Scientist: The target is an XRE family transcriptional regulator from Arcanobacterium haemolyticum: MESISEKELIQRATMQAHEDRALIAQLRSIRTSKEQSEGLTQKVVAERMGTDQSNVSRLENGQSNITMRTLREYLLSIGAGIRYTVVDYGRKIELPAQDASRKAYRAHDNSSYFKVR

The starting antibody Fv is: VH: EVQLQESGPSLVKPSQTLSLTCSVTGDHVSFYMWSWIRKFPGNKLEYMGYISIAGYPYYHPSLKSRISITRDTSKNQYYLQLNSVTTEDTATYYCARGQLQYWGQGTSVTVSS VL: DIVLTQSPATLSVTPGDSVSLSCRASQSVSNKLHWYQQKSHESPRLLIKYASDSLSGIPSRFSGSGSGTDFTLSINSVETEDFGMYFCQQSYTDSLTFGGGTKLEIK

Here is the predicted structure of the unmutated complex.
């Protein structure tokens, strides 16, 4: 059984760090796009969440390690939602076949077996 | 501007459940965190807990076994239930929004036989 | 729980005096310390947030200072409408706590 190299693990961690920063940038962009039209300031978000405005600022600047609960509460406070897709690098996943199709399982196919819902 | 109004019984017997309603106008209850605070005779304030914007309750550990905070977004209200009350639960009860800048007027509750 | 100890319990002053009210926390609460005024038959009123931040609609004679464990509310030239109870409150944890209060009364 082949193990994942240290280089591959570091590369995957780096890509996830980039995705985390991109998510934070999207969250901030949604709030700021509503600031003028809806008055959705960091102060208003903080009031909705029941937290400090400084905590909202740190979240939006990527300066805090947030929980899933905090992310969910922030999303509600700005009128947004999020959907997740999980990538399994080590599992070969057969897509659901339409009618009459046999499973066409291939040993090197790492497409996701499940659909994100 | 947001306004909060507590309502409920002014007298409750020991061992019964105290149930209070906070009615909110000027804002929607689903958009904020909402809290309950009480003030005992002798001017001691106690934070009781909250319900978050996502509907997660938090309860002060000293009350956790007896307290429930819920909301009804269709009525724009949120609620306090405190089970198994004693005379030590006699207090003025306040509802408040978020970081406690907006408070209701308070409602006096006496627990007595 | 974080215990907030307020002193003195009662402060008797003449209008025009300047006063300081103390709040000491049993552990550091950073700047997450807030001050409230409560007059008879009224709800608490937020005066100062985050140790020293002023609020719109609050007279400038109210000011706050401190960080960590030791905090002070100062009232320059007390007015007759300032008499009542003053509470500190920490928000460093979800287990929010209040101090025991200081009663500001006329001498």
């Amino acid at each position: 059984m082949e193990s994942i190299s240290e280089k591959e693990l570091i590369q995957r961690a780096t890509m996830q760090a980039h995705e985390d920063r991109a998510l934070i940038a999207q969250l901030r962009s949604i709030r700021t796009s509503k600031e003028q039209s809806e008055g959705l300031t960091q102060k208003v978000v903080a009031e909705r969440m029941g937290t400090d405005q400084s905590n909202v600022s740190r979240l939006e600047n990527g300066q805090s390690n947030i929980t899933m609960r905090t992310l969910r509460e922030y999303l509600l406070s700005i009128g947004a939602g999020i959907r997740y897709t999980v990538v399994d690098y080590g599992r070969k996943i057969e897509l659901p076949a339409q009618d009459a199709s046999r499973k066409a399982y291939r040993a090197h196919d790492n497409s996701s077996y499940f659909k994100v819902r | 501007e947001v306004q909060l109004q507590e309502s409920g019984p002014s007298l409750v017997k020991p061992s019964q459940t105290l149930s209070l309603t906070c009615s909110v106008t000027g804002d929607h209850v689903s958009f904020y965190m909402w809290s309950w605070i009480r003030k005992f005779p002798g001017n001691k304030l106690e934070y009781m807990g909250y319900i978050s914007i996502a509907g997660y309750p938090y309860y002060h550990p000293s009350l956790k076994s007896r307290i429930s905070i819920t909301r009804d977004t269709s009525k724009n209200q949120y609620y306090l239930q405190l089970n198994s009350v004693t005379t030590e639960d006699t207090a003025t009860y306040y509802c408040a929004r978020g970081q406690l800048q907006y408070w209701g007027q308070g409602t006096s509750v006496t627990v007595s036989s | 729980d974080i215990v907030l100890t307020q002193s003195p319990a009662t402060l008797s002053v003449t209008p025009g005096d300047s006063v300081s009210l103390s709040c000491r926390a049993s552990q550091s609460v950073s700047n997450k310390l807030h001050w409230y005024q409560q007059k008879s038959h009224e709800s608490p009123r937020l005066l100062i947030k985050y140790a020293s931040d002023s609020l719109s609609g609050i007279p400038s004679r109210f000011s706050g200072s401190g960080s960590g464990t030791d905090f002070t509310l100062s009232i320059n030239s007390v007015e007759t409408e300032d008499f009542g109870m003053y509470f500190c409150q920490q928000s460093y944890t979800d287990s929010l706590t209040f101090g025991g209060g200081t009663k500001l009364e006329i001498k």

Where do they meet?

Colleague: At target helices carrying Glu47, Arg48, Arg69 and Glu73, and the Gly50–Asp52 loop. Every structure and binding outcome here is computed, not measured. Numbering is sequential along each chain; residues marked heavy or light are the antibody's, the rest the target's.

Scientist: What about serine, asparagine and arginine in place of heavy His28, Ser30 and Met33? Only Met33 makes steady contact, pairing backbones with Arg48 and touching Gly50.

Colleague: That is predicted to be neutral, so the start stays. Heavy Arg33 adds hydrogen bonds to the Met49 and Gly50 backbone, but heavy Gln99 loses its bond to Asp52, perhaps offsetting them.

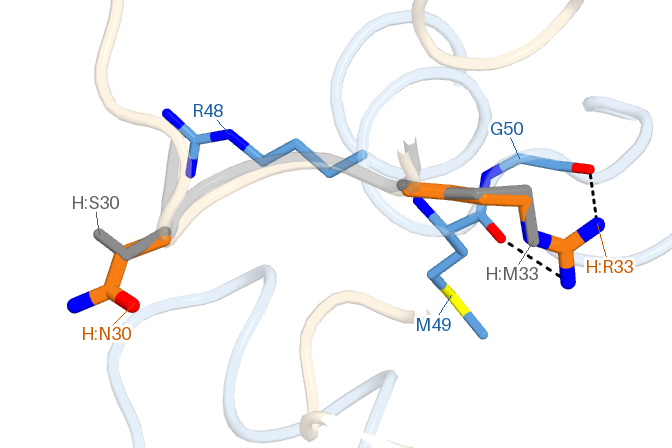
Heavy Arg33 and Asn30 (orange), with the old side chains (gray) and target Arg48, Met49 and Gly50 (blue). Throughout, dashed lines are the polar contacts of just the one model drawn; the discussion ignores those that don't recur across predictions.

Scientist: And asparagine, threonine and glutamine in place of heavy Ser52, heavy Ile53 and light Tyr50? The heavy pair contacts Glu73, Ile53 also reaches Leu76 and Ser77, and the tyrosine bonds to Asp52.

Colleague: The variant scores far below the start, with no reliable pose to explain why.

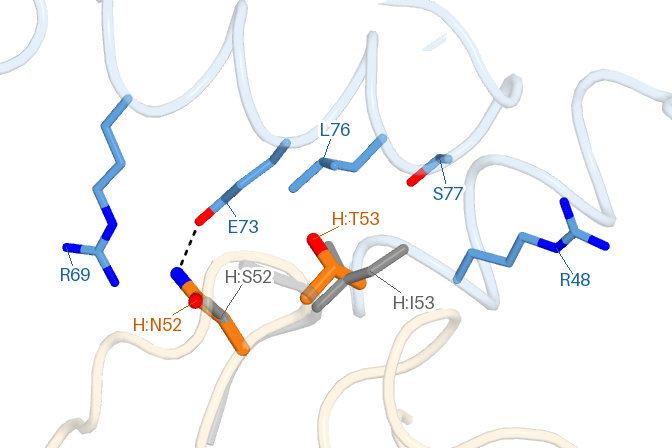
Heavy Thr53 and Asn52, with Glu73, Leu76 and Ser77.

Scientist: Valine, alanine and leucine in place of heavy Tyr32, heavy Ser52 and light Tyr50? Tyr32 lies against Glu47 and Arg48.

Colleague: These are predicted to impair binding severely. The pose is uncertain, though alanine cannot supply serine's hydroxyl to Glu73.

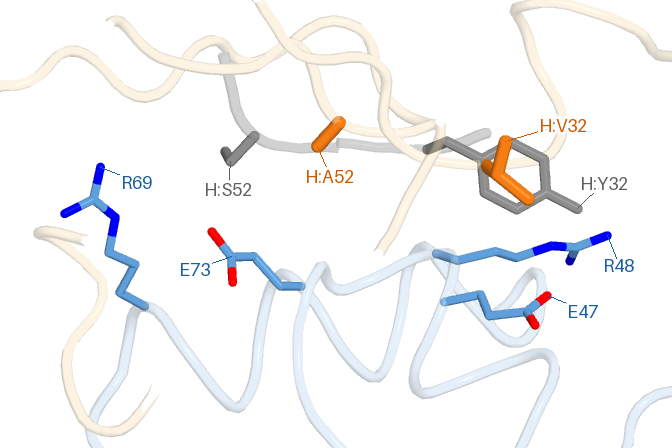
Heavy Val32 and Ala52, with Glu47, Arg48 and Glu73.

Scientist: Alanine, glutamine and asparagine in place of heavy Phe31, Met33 and Gln99? Phe31 grazes Arg48; Gln99 lies along Gly50 and bonds to Thr51 and Asp52.

Colleague: It scores about level and is set aside. Heavy Asn99 only brushes Glu47, but new backbone bonds from heavy Ile53 and Ala54 to Glu73 may compensate.

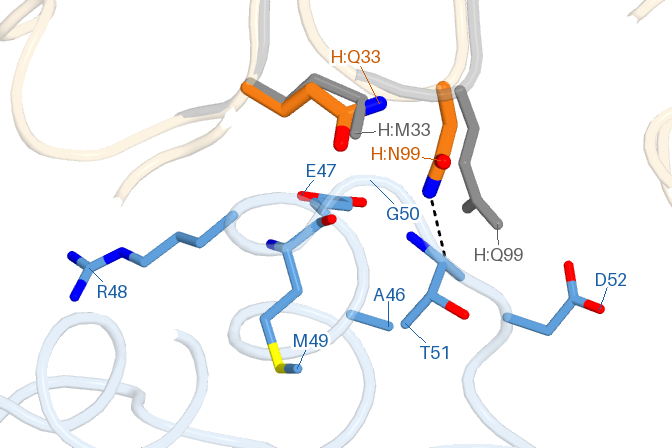
Heavy Gln33 and Asn99, with target residues Ala46 through Asp52.

Scientist: Alanine, aspartate and isoleucine in place of heavy Ser52, heavy Gly98 and light Lys32? The glycine skims Glu47; the lysine forms a salt bridge with Asp52.

Colleague: This is computed to be strongly unfavorable, without a dependable pose. Losing polar partners and putting an acid near Glu47 could both contribute.

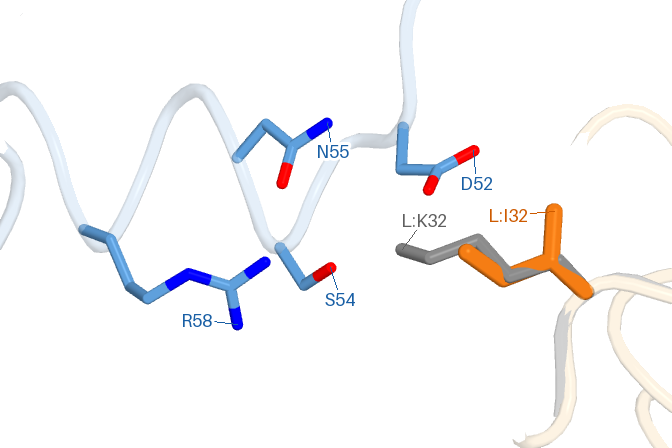
Light Ile32 laid onto the earlier pose, with Asp52 and Arg58.

Scientist: Asparagine, serine and arginine in place of heavy Gln99, heavy Gln101 and light Leu96? Only Gln99 holds the target, at its loop.

Colleague: The variant outperforms the start in silico and becomes the best design so far. Heavy Asn99 bonds to Glu47 and the Ala46 and Thr51 backbone, heavy Ser101 to Glu47, and light Arg96 to the Gly50 backbone. Asn99 brought no net gain earlier, so it may need these partners.

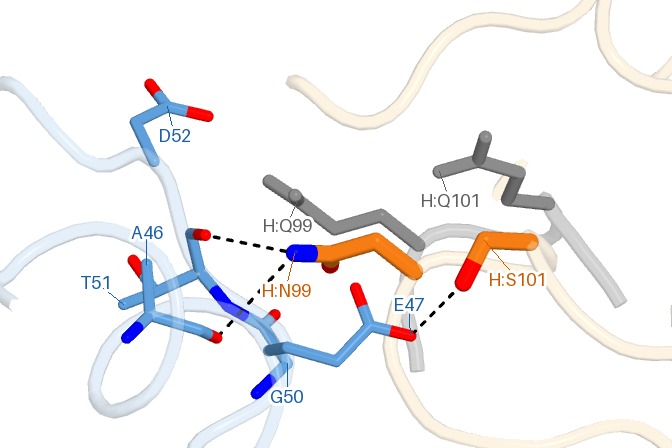
Heavy Asn99 and Ser101, with Ala46, Glu47 and Thr51.

Scientist: From there, aspartate, alanine and phenylalanine in place of heavy Leu100, heavy Ser101 and light Arg96? Leu100 has no steady contact; the others make those new bonds.

Colleague: It scores far below the best design so far. Both bonds vanish, as does heavy Met33's backbone pairing, and heavy Asp100 approaches Glu47, probably repelling it.

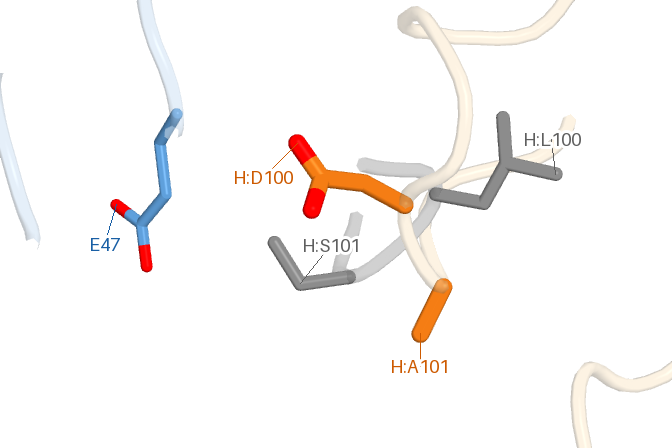
Heavy Ala101 and Asp100, with Glu47.

Scientist: Threonine, lysine and valine in place of heavy Phe31, Tyr56 and Ser101? They respectively graze Arg48, rest against Arg69 and bond to Glu47.

Colleague: The set is predicted to be highly deleterious. Heavy Lys56 and Val101 lose contact, and heavy Ser52 releases Glu73. Lysine presumably suits an arginine neighbor less than a ring does.

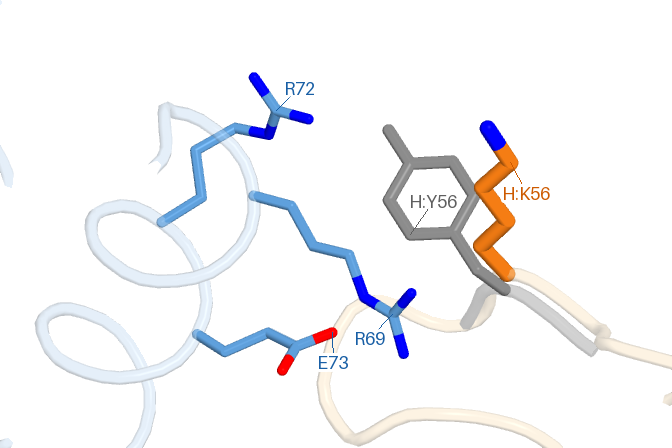
Heavy Lys56, with Arg69, Arg72 and Glu73.

Scientist: Phenylalanine, tryptophan and tyrosine in place of heavy Tyr32, Tyr50 and Arg97? Tyr32 covers Glu47 and Arg48, Tyr50 bonds to Arg69, and Arg97 pairs with Glu47.

Colleague: It underperforms badly in silico. No trustworthy pose emerges, so lost polar contacts are only a possible cause.

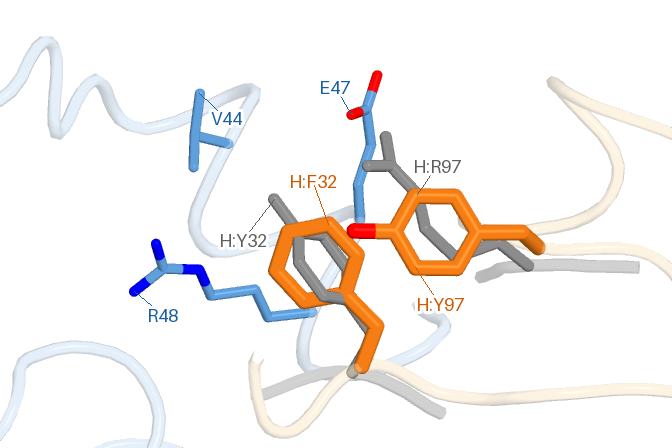
Heavy Phe32 and Tyr97, with Val44, Glu47 and Arg48.

Scientist: Isoleucine, valine and threonine in place of heavy Met33, Ile53 and Pro57? Met33 meets Arg48 through Gly50, Ile53 touches Glu73, Leu76 and Ser77, and Pro57 nothing steadily.

Colleague: These are predicted to improve binding and are carried forward. Heavy Ile33 keeps the same contacts, while heavy Val53 touches Leu76 and bonds to Glu73 through its backbone. The smaller valine may let that loop sit closer.

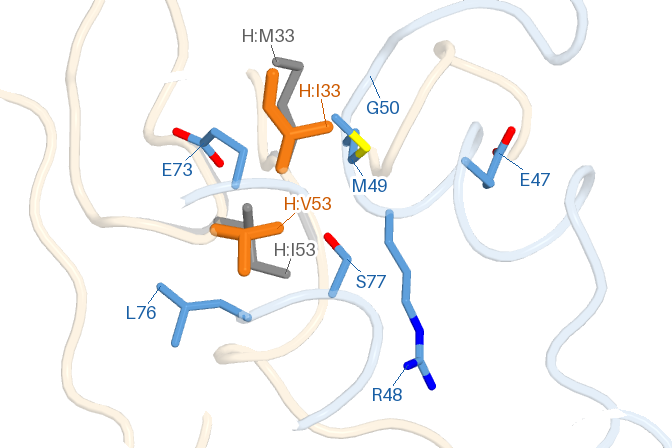
Heavy Val53 and Ile33, with Arg48, Met49, Glu73 and Leu76.

Scientist: Leucine, tryptophan and alanine in place of heavy Ile33, Tyr56 and Gly98, which meet Arg48 through Gly50, Arg69 and, faintly, Glu47?

Colleague: That scores below the best design so far. These positions keep their contacts, but heavy Asn99 and Ser101 lose bonds to Glu47, although heavy Arg97 gains a salt bridge there. The added methyl might shift their loop.

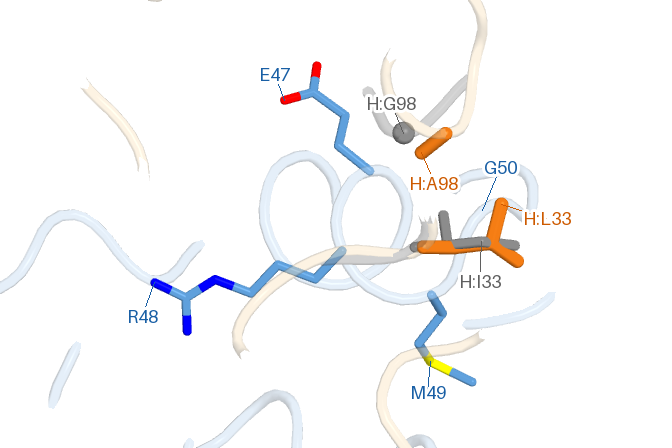
Heavy Leu33 and Ala98, with Glu47 through Gly50.

Scientist: Serine in place of heavy His28 and Phe31, and asparagine in place of heavy Ile33? His28 is free, Phe31 now leans on Arg48, and Ile33 covers Met49 and Gly50.

Colleague: This is computed to be very unfavorable. Heavy Asn33 bonds to the Met49 backbone, yet the same Glu47 hydrogen bonds disappear, suggesting they matter more.

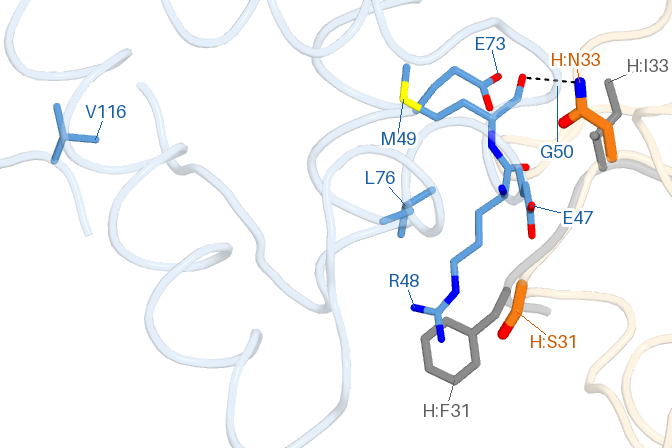
Heavy Asn33 and Ser31, with Glu47, Arg48 and Met49.

Scientist: Alanine, valine and glycine in place of heavy Phe31, heavy Trp34 and light Tyr50? The phenylalanine touches Arg48, the tyrosine Asp52, and the tryptophan nothing steadily.

Colleague: They are predicted to be beneficial, giving a new best design so far. Heavy Ala31 just grazes Arg48 and the others make no steady contact. The contacts don't explain the gain.

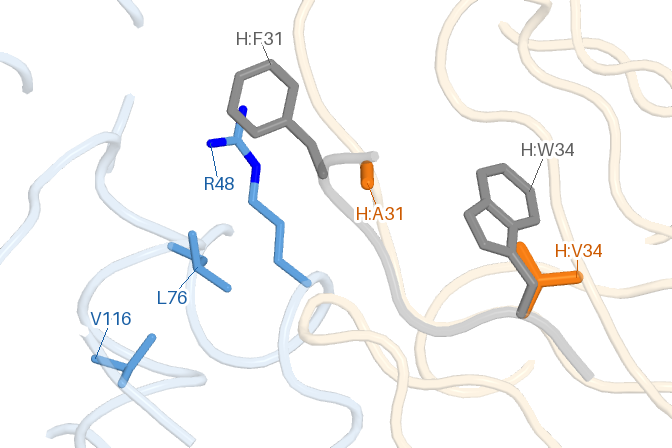
Heavy Ala31 and Val34, with Arg48 and Leu76.

Scientist: Arginine, serine and lysine in place of heavy Ser30, Tyr32 and Tyr50? Ser30 is free; the tyrosines still meet Glu47, Arg48 and Arg69.

Colleague: The variant underperforms by a wide margin in silico. Heavy Arg30 pairs with Glu38 but approaches Lys34 and Arg48, heavy Ser32 loses Glu47, and heavy Lys50 loses Arg69. Repulsion and lost packing are plausible causes.

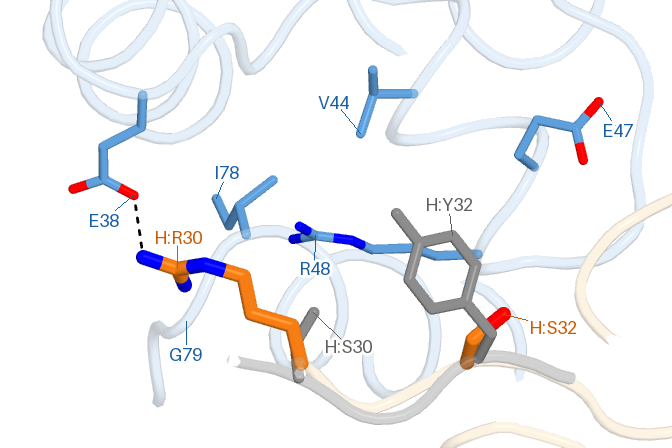
Heavy Ser32 and Arg30, with Glu38, Glu47 and Arg48.

Scientist: Glutamate, tyrosine and asparagine in place of heavy Ile33, heavy Val53 and light Arg96? Val53 meets Glu73 and Leu76; the others converge on Gly50.

Colleague: Binding is predicted to be greatly impaired, with no credible pose. Tyrosine may crowd the helix, and asparagine may fall short of Gly50.

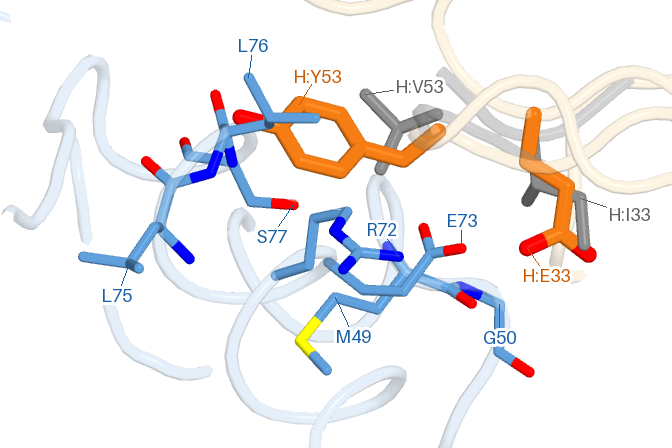
Heavy Tyr53 and Glu33 laid onto the earlier pose, with Gly50, Glu73 and Leu76.

Scientist: Asparagine, tryptophan and threonine in place of heavy Ser30, Tyr32 and Asn99? Ser30 remains free, Tyr32 covers Glu47 and Arg48, and Asn99 links Glu47 to Thr51.

Colleague: It scores below the best design so far. Heavy Trp32 keeps its contacts and heavy Thr99 bonds to Glu47, but the Thr51 bond is gone, possibly for lack of reach.

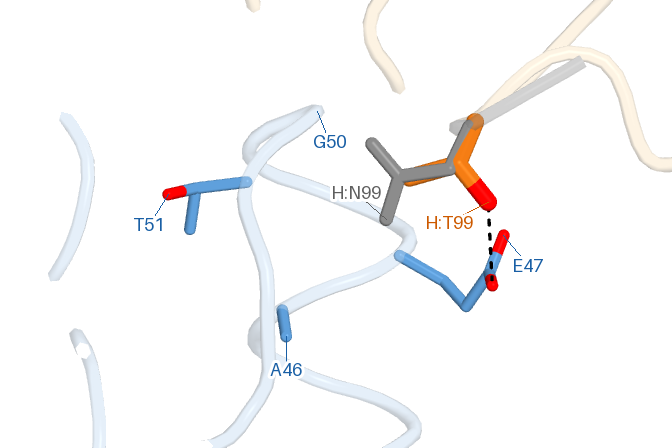
Heavy Thr99, with Glu47, Gly50 and Thr51.

Scientist: Tryptophan, threonine and serine in place of heavy Tyr32, Ser52 and Tyr56? They meet Glu47 and Arg48, Glu73, and Arg69 and Arg72, respectively.

Colleague: These are computed to be unfavorable. Heavy Trp32 and Thr52 keep their partners, but heavy Ser56 loses Arg72 and hardly reaches Arg69, a likely cost.

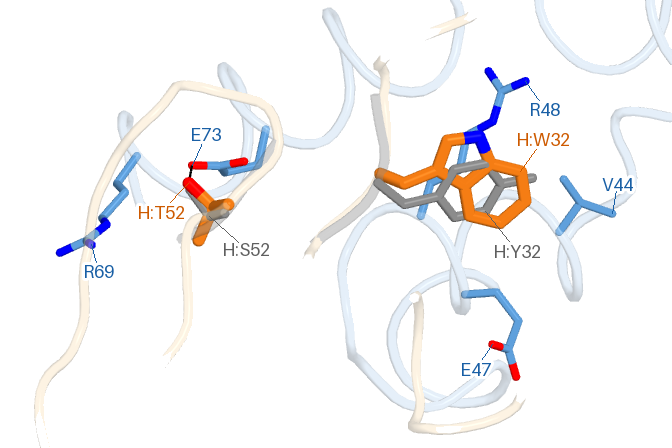
Heavy Trp32 and Thr52, with Glu47, Arg48 and Glu73.

Scientist: Which design comes out best overall?

Colleague: The one with heavy Ala31, Ile33, Val34, Val53, Thr57, Asn99 and Ser101, plus light Gly50 and Arg96. It scores far above the start, with a confidently predicted interface: VH: EVQLQESGPSLVKPSQTLSLTCSVTGDHVSAYIVSWIRKFPGNKLEYMGYISVAGYTYYHPSLKSRISITRDTSKNQYYLQLNSVTTEDTATYYCARGNLSYWGQGTSVTVSS VL: DIVLTQSPATLSVTPGDSVSLSCRASQSVSNKLHWYQQKSHESPRLLIKGASDSLSGIPSRFSGSGSGTDFTLSINSVETEDFGMYFCQQSYTDSRTFGGGTKLEIK

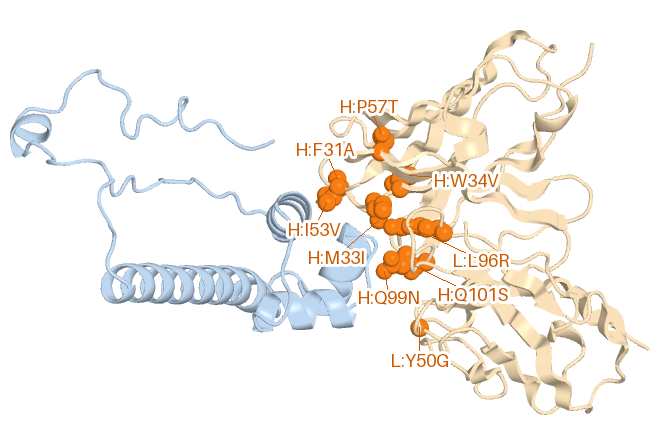
The final complex, target pale blue and antibody pale orange, with changed side chains as orange spheres.

Scientist: So what does this target want?

Colleague: The mutations came in groups, so individual credit is uncertain. The predictions favor hydrogen-bond donors around Glu47 and the loop backbone: small, polar heavy Asn99 and Ser101, and long light Arg96. Heavy Ile33 pairs backbones with Arg48, and light Lys32 complements Asp52. On the other helix, they favor heavy Ser52's hydroxyl at Glu73 and compact heavy Val53 against Leu76. Tyrosines at heavy 32, 50 and 56 offer rings or hydroxyls to the target's arginines, while the rings at heavy 31 and light 50 appear dispensable.

The predictions argue against acids near Glu47, added positive charge beside Arg48 or Arg69, replacing those three tyrosines, and giving up the hydrogen bonds to Glu47 and Glu73.